# Reshaping a minibinder against a Frankia aminotransferase

The binder covers a stretch of this Frankia aminotransferase where short helices meet loops, exposing hydrophobic side chains, charged groups and backbone. The structures here are predictions, and every statement about binding is inferred from them without measurement.

Target sequence: MARAVYDVVIRGGAECRPPTGGFYVYPDFEPLRETLAGKSVVGGESLQRHLLDNCGIAVLAGVHFGDAARALRFRTATSILYGATRAEQQAALDAPDPLAVGHVRAALDAIEAGFAELAGP

Starting binder, 70 residues: HITRRKFVAPGWIINVEVDDREARLKIIHGKDKYKLLMRRKQFENMSLSFLRLFLTEIIGKPIGKIKEVN

Predicted structure:
Amino acid sequence: MARAVYDVVIRGGAECRPPTGGFYVYPDFEPLRETLAGKSVVGGESLQRHLLDNCGIAVLAGVHFGDAARALRFRTATSILYGATRAEQQAALDAPDPLAVGHVRAALDAIEAGFAELAGP
Amino acid sequence: HITRRKFVAPGWIINVEVDDREARLKIIHGKDKYKLLMRRKQFENMSLSFLRLFLTEIIGKPIGKIKEVN
């Protein structure tokens, strides 16, 4: 799960340490600072708001982990992929391979589309 | 209109404001405060055990059993 999200954020243009655990990634969107400034995203809180409003992605801004307010880093949990309903969430939790579950694959595609919007015009 | 909900776990307080579009979570653990935003349906469809899982992962600290309080 975490490796799949890592690959998506790297394709989106972020810098990110490869995950060693399976639970979260912590991407840095500094390489896109000027593009993001054009969208009024200038720090962790505006990035958090933008990701929710425009991409449906719930994240925790890097200021909660000691980053400066202007840092374009956030933590995202891999359980965000598990589904929008209780049934989907439970199915993903019970699956031997969550990445083989159709709605988990769809959630990955949606996250990638959201990061592509972040990087694009 | 805004609905206010409160959840607790040992050492944790989770205050939530829910409006038509989103849930805004203010999570308190000792001196640490976390502000998290979710779409309304995303929050409302979480069981308490799934909420515990999600918050544990994204905050990176162990959280015990979550209960809603009045």

The binder's fourth strand lies along the target's Q48, R49, L52 and H64. Its first helix reaches the target loop around A84, and its second helix covers target residues including L60, A77, S79 and Y82. Each mutant is built on the current lead, initially the starting binder, and compared with it. Substitutions always refer to the binder.

## K35P, M38A and I58D

What follows from K35P and M38A in the fourth strand, with I58D in the second helix?

Result: The mutant ranks far worse and cannot be placed reliably on the target. In the lead, K35 makes backbone hydrogen bonds to the target's Q48 and H64, M38 only grazes the surface, and I58 nestles among the target's V59, L60 and A77. Proline lacks a backbone NH, and aspartate brings charge to a hydrophobic patch, so either could be responsible.

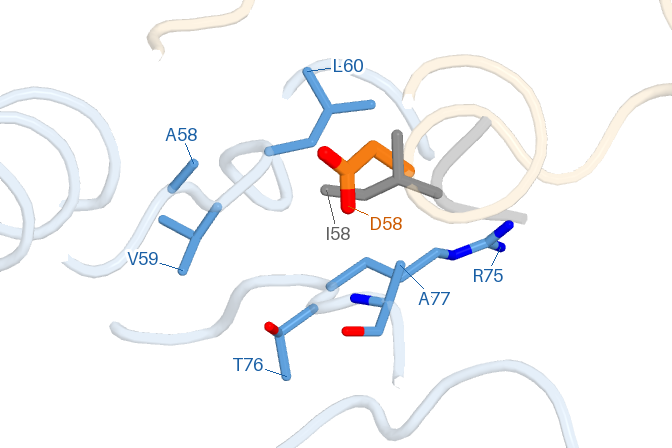
I58D, laid onto the earlier design's pose, near target V59, L60, R75 and A77, with the old side chain gray, the new one orange and target residues blue. Throughout, dashed lines are the polar contacts of just the one model drawn; a bond that most other predictions lack is treated as absent in the text.

## E22P, S47T and I59A

How does the binder fare with E22P, S47T and I59A?

Result: It is a far poorer predicted binder, with an uncertain position. Proline removes E22's salt bridge to the target's R49 and may distort the third strand. S47 makes only glancing contact, and I59 bonds to the target's R75 through its backbone, which alanine could also do. The individual effects cannot be separated.

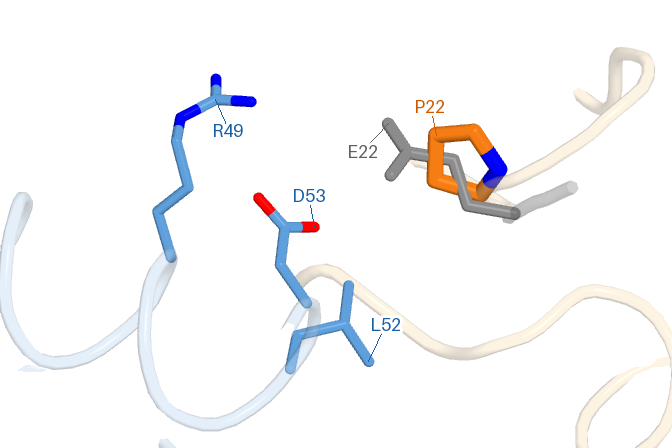
E22P beside target R49, L52 and D53.

## E22N, Y34T and R39S

What do three small polar replacements, E22N, Y34T and R39S, bring?

Result: Together they are computed to be strongly unfavorable, and no dependable complex emerges. The binder gives up the charge facing the target's R49, the ring resting on its L60 and H64, and the arginine bonded to the backbone of its L52 and D53. These losses may add up.

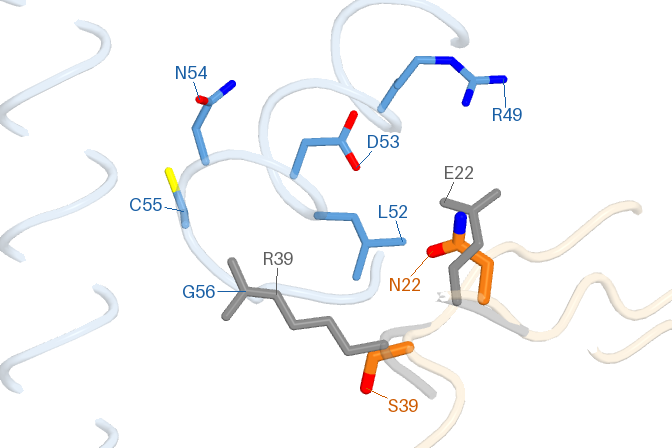
R39S and E22N near target R49, L52, D53 and G56.

## Q42E and I59F

Where do Q42E and I59F, one in each helix, leave the design?

Result: It ranks lower. Position 42 skims the target either way. F59 keeps the backbone bond to the target's R75 and adds contact with its L60 and F65, but the binder's K33 and K35 lose their backbone bonds to target H64. The larger ring may nudge the strand aside.

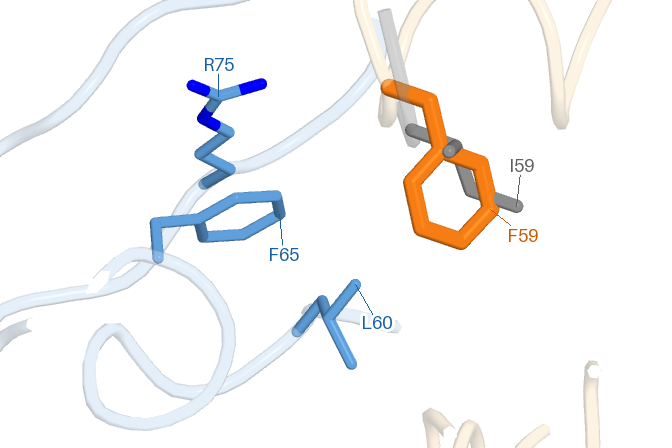
I59F with target L60, F65 and R75.

## E22H and L53V

What is the effect of pairing E22H with L53V?

Result: The pair is predicted to impair binding. H22 trades the salt bridge with the target's R49 for a hydrogen bond to its D53, removing an unfriendly pairing of acids. The shorter V53 no longer reaches the target's S79, and binder residues K35, L37 and N45 also lose contacts. The new bond apparently does not compensate.

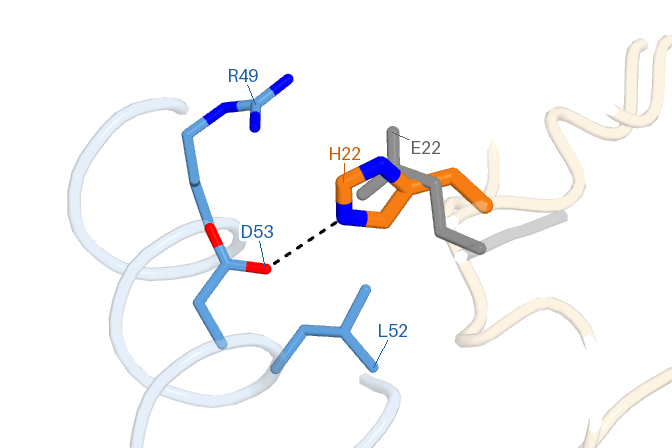
E22H facing target R49, L52 and D53.

## L37K and K41E

How do the charge changes L37K and K41E compare with the lead?

Result: The mutant ranks worse. L37 lies against the target's Q48, R49 and L52, whereas lysine retains only R49 and puts positive charge beside it. Position 41 has no lasting target contact in either form, making L37K the likelier cause.

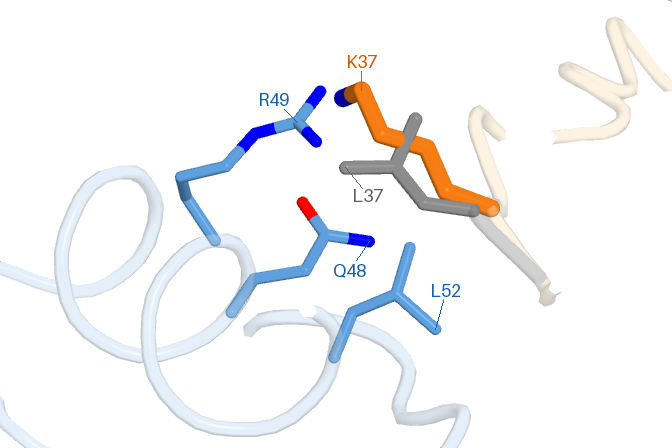
L37K among target Q48, R49 and L52.

## L37R

What does L37R do on its own?

Result: This substitution is computed to be unfavorable. Arginine loses leucine's packing and sits near the target's positive R49, while the binder's K33, K35 and R39 shed contacts too. The site seems to prefer a nonpolar side chain against the target's L52 and the hydrocarbon stems of Q48 and R49.

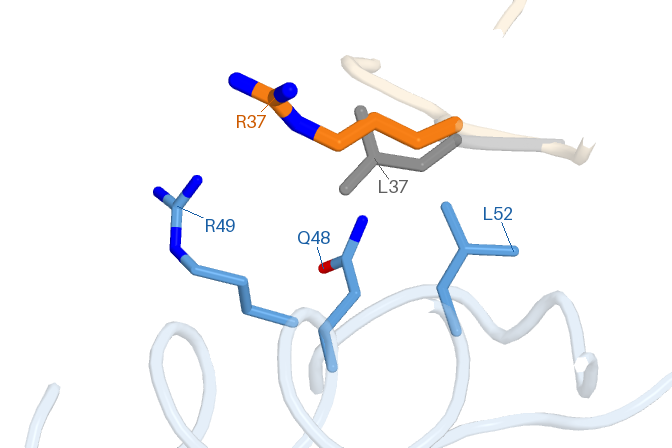
L37R with target Q48, R49 and L52.

## K35F and E57L

And if two charged residues turn hydrophobic, through K35F and E57L?

Result: The outcome is a poorer predicted binder. F35 preserves the backbone bonds to the target's Q48 and H64. L57 touches the target's F23 and S79 but cannot reproduce glutamate's hydrogen bonds to S79, and nearby packing rearranges. Leaving that serine without its partner is a plausible cost.

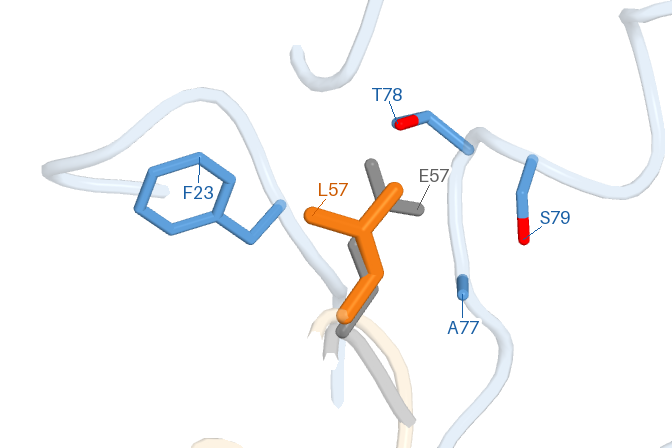
E57L near target F23, A77, T78 and S79.

## E22A, F54V and I58E

What comes of combining E22A, F54V and I58E?

Result: The design ranks far lower, and its placement becomes unreliable. Alanine cannot pair with the target's R49, valine shrinks the side chain covering its A77, and glutamate replaces a well-packed isoleucine. As with I58D, an acid in this nonpolar setting is suspect, though neither is tested alone.

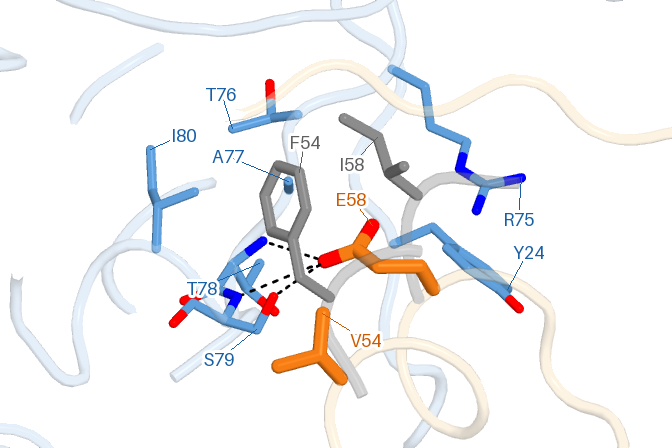
I58E and F54V near target R75, T76, A77 and S79.

## G64P

How does the loop substitution G64P affect the ranking?

Result: The mutant ranks about the same, and the lead stays. Neither glycine nor proline holds a contact with the target here. The binder's K33 loses its backbone bond to target H64 and K35 its packing there, which suggests that these contacts are dispensable.

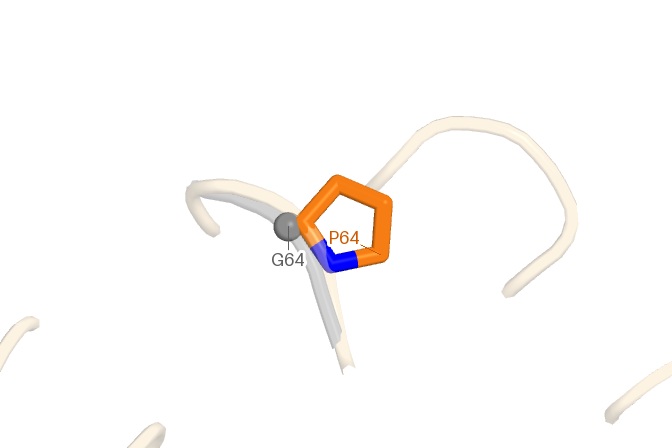
G64P, with no target residue close enough to be drawn.

## E22I, L37V and L53P

What happens with E22I, L37V and L53P together?

Result: They are predicted to impair binding severely, leaving no trustworthy arrangement. Isoleucine forfeits the salt bridge to the target's R49, and valine has less reach toward its L52. Proline may also break the second helix where it meets the target's S79.

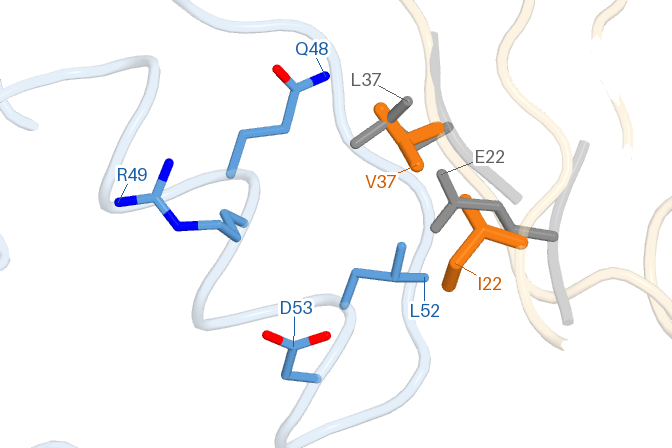
L37V and E22I near target Q48, R49, L52 and D53.

## E22W and I59G

How does one larger and one smaller residue, E22W with I59G, work out?

Result: This mutant ranks far worse and finds no convincing position. Tryptophan offers the target's R49 no opposite charge, while glycine may loosen the helix whose backbone bonds to its R75. Either or both could matter.

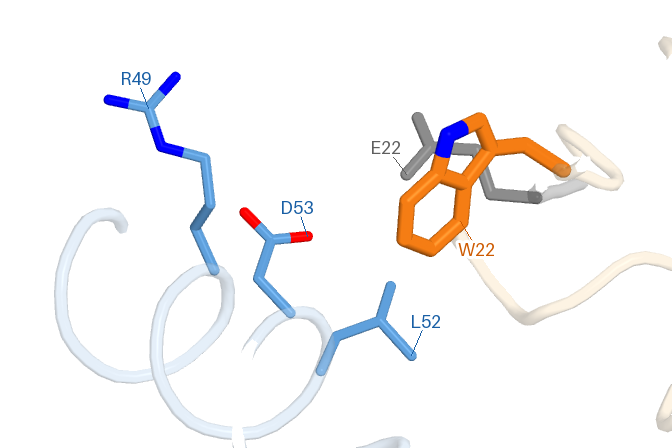
E22W beside target R49, L52 and D53.

## Y34N and F50Q

What if amides replace two aromatic rings, in Y34N and F50Q?

Result: The exchange is computed to be unfavorable. N34 still touches the target's L60 and H64. Q50 bonds to the backbone of the target's G83 and A84 but abandons its S79, Y82 and L93, and the binder's N45 loses its own bond to A84. The new polar contacts seem a poor trade for hydrophobic coverage.

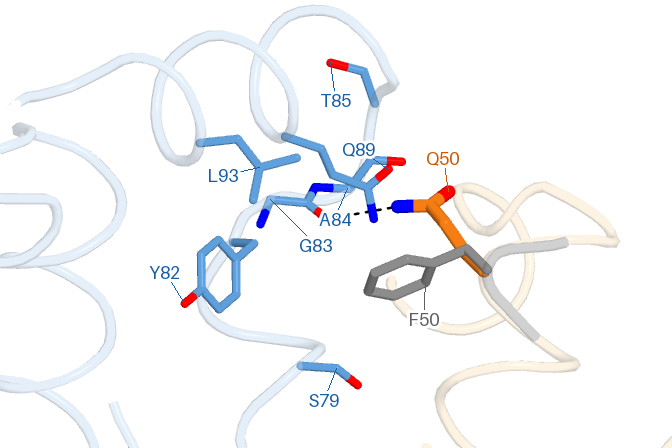
F50Q among target Y82, G83, A84, Q89 and L93.

## R39T, L53Y and E57Q

Where does the combination of R39T, L53Y and E57Q stand?

Result: It ranks higher and becomes the current lead, carrying all three substitutions forward. Y53 extends beyond the target's S79 to its Y82 and L93. Q57 keeps the hydrogen bonds to target S79, sheds a charge and adds contact with A77. T39 still touches the target's L52 but loses arginine's hydrogen bonds. Broader coverage by the helix may explain the gain, although no substitution is isolated.

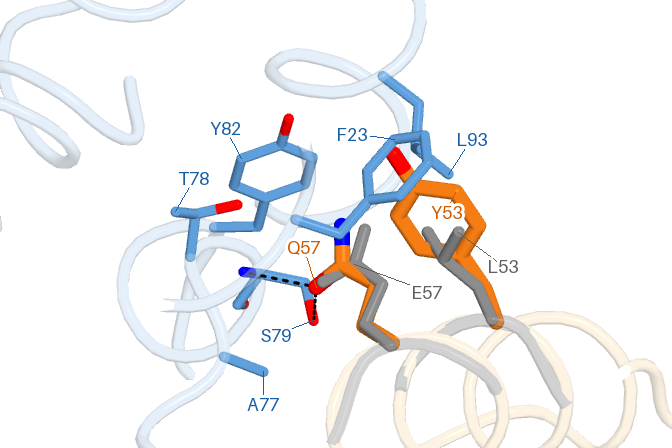
E57Q and L53Y with target F23, A77, S79, Y82 and L93.

## K41Y and S47P

What do K41Y in the first helix and S47P in the following loop contribute?

Result: The mutant ranks worse. Y41 and P47 settle against the target's A84 and R86, respectively, where their predecessors only brush past. However, the binder's N45 loses both its hydrogen bond and its packing with A84, perhaps outweighing those additions.

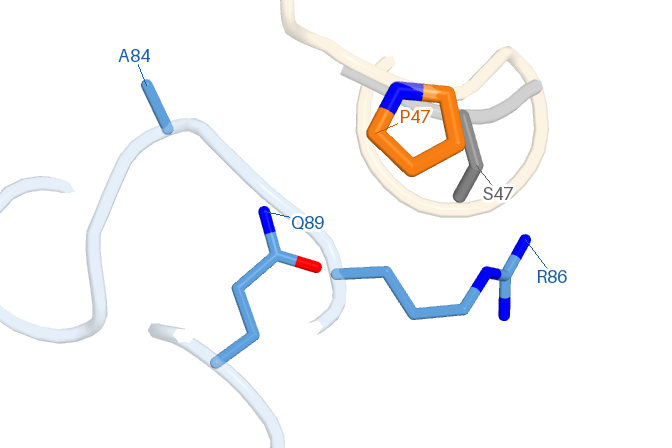
S47P near target A84, R86 and Q89.

## K33W and K35H

How does the fourth strand respond to K33W and K35H?

Result: The pair is predicted to improve binding, and both join the current lead. K33 only grazes the target's H64 in the preceding design, whereas W33 lies against it and restores the backbone bond. H35 keeps its backbone bonds to the target's Q48 and H64. The indole may steady the strand, and losing positive charge may also help.

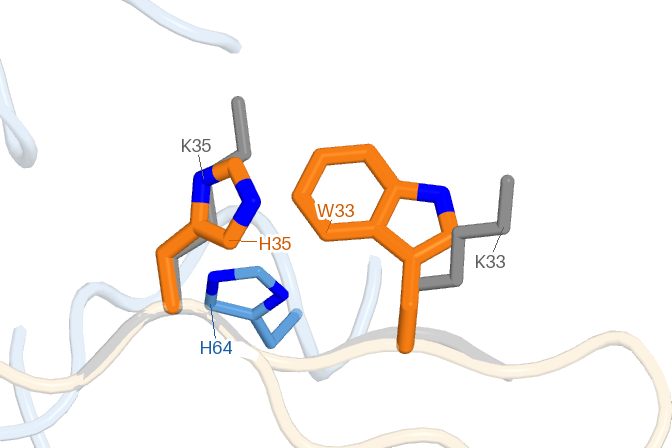
K35H and K33W beside target H64.

## Q42W

What does Q42W alone do in the first helix?

Result: It gives a better predicted binder and is carried forward. Glutamine's hydrogen bond to the backbone of target G56 gives way to packing against I80 and a bond to the backbone of G83. The binder's N45 also gains a backbone bond to target R86. Tryptophan probably suits this site by combining a broad nonpolar face with an NH donor.

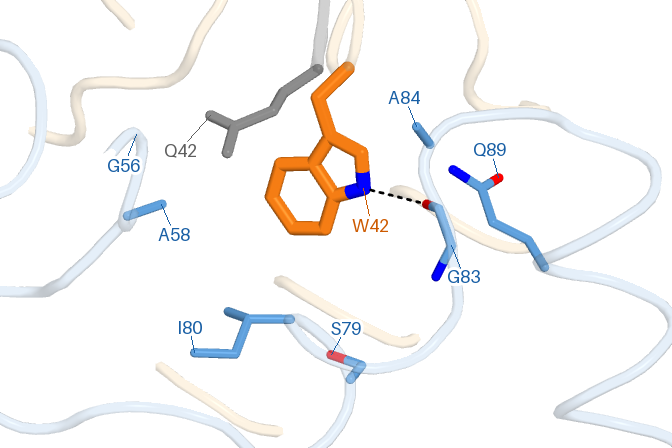
Q42W among target G56, I80, G83 and A84.

## L37K and F54W

How does this lead take L37K together with F54W?

Result: The mutant ranks far lower. K37 hydrogen-bonds to the target's Q48 and still touches its R49 and L52, but again brings like charges together. W54 contacts the target's A58 instead of A77, suggesting that the larger ring does not fit phenylalanine's place.

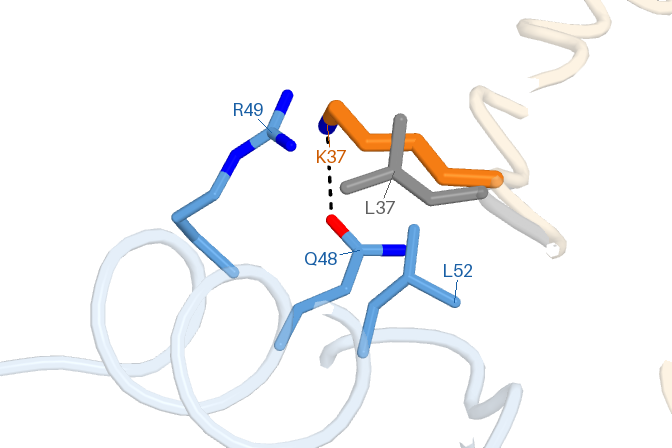
L37K against target Q48, R49 and L52.

## The final design

The best design carries K33W, K35H, R39T, Q42W, L53Y and E57Q. It ranks far better than the start, and its interface is predicted with confidence.

Final sequence: HITRRKFVAPGWIINVEVDDREARLKIIHGKDWYHLLMTRKWFENMSLSFLRYFLTQIIGKPIGKIKEVN

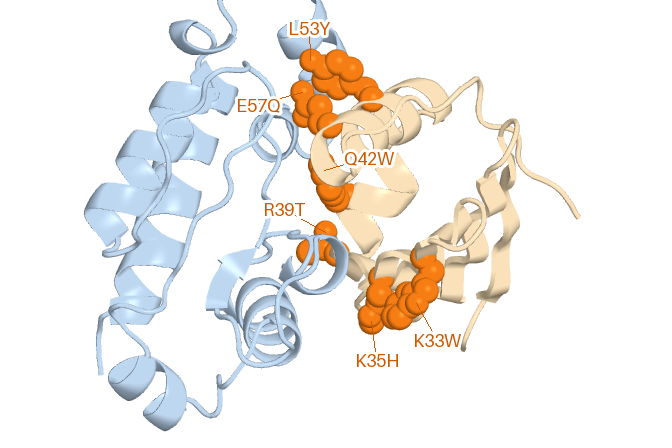
The final complex, with the target pale blue, the binder pale orange and side chains that differ from the start as orange spheres.

## What this target wants

Along the binder's strands, the predictions favor aromatic W33 and Y34 at the target's H64, backbone bonding from position 35, and nonpolar L37 against the target's L52. E22 is worth keeping opposite target R49: every mutant replacing it ranks lower, although each has other changes.

In the helices, they favor W42 over the target's I80, F50 and Y53 around its Y82, F54 on its A77, and I58 beside its V59 and L60. Position 57 appears to need a hydrogen-bonding side chain for target S79, and N45 should keep its hold on the target's A84 loop.

The predictions argue against positive charge at binder position 37 and, less directly, against acids at 58 and prolines within the contacting strands or second helix. Added bulk is favored only where the surrounding contacts largely survive.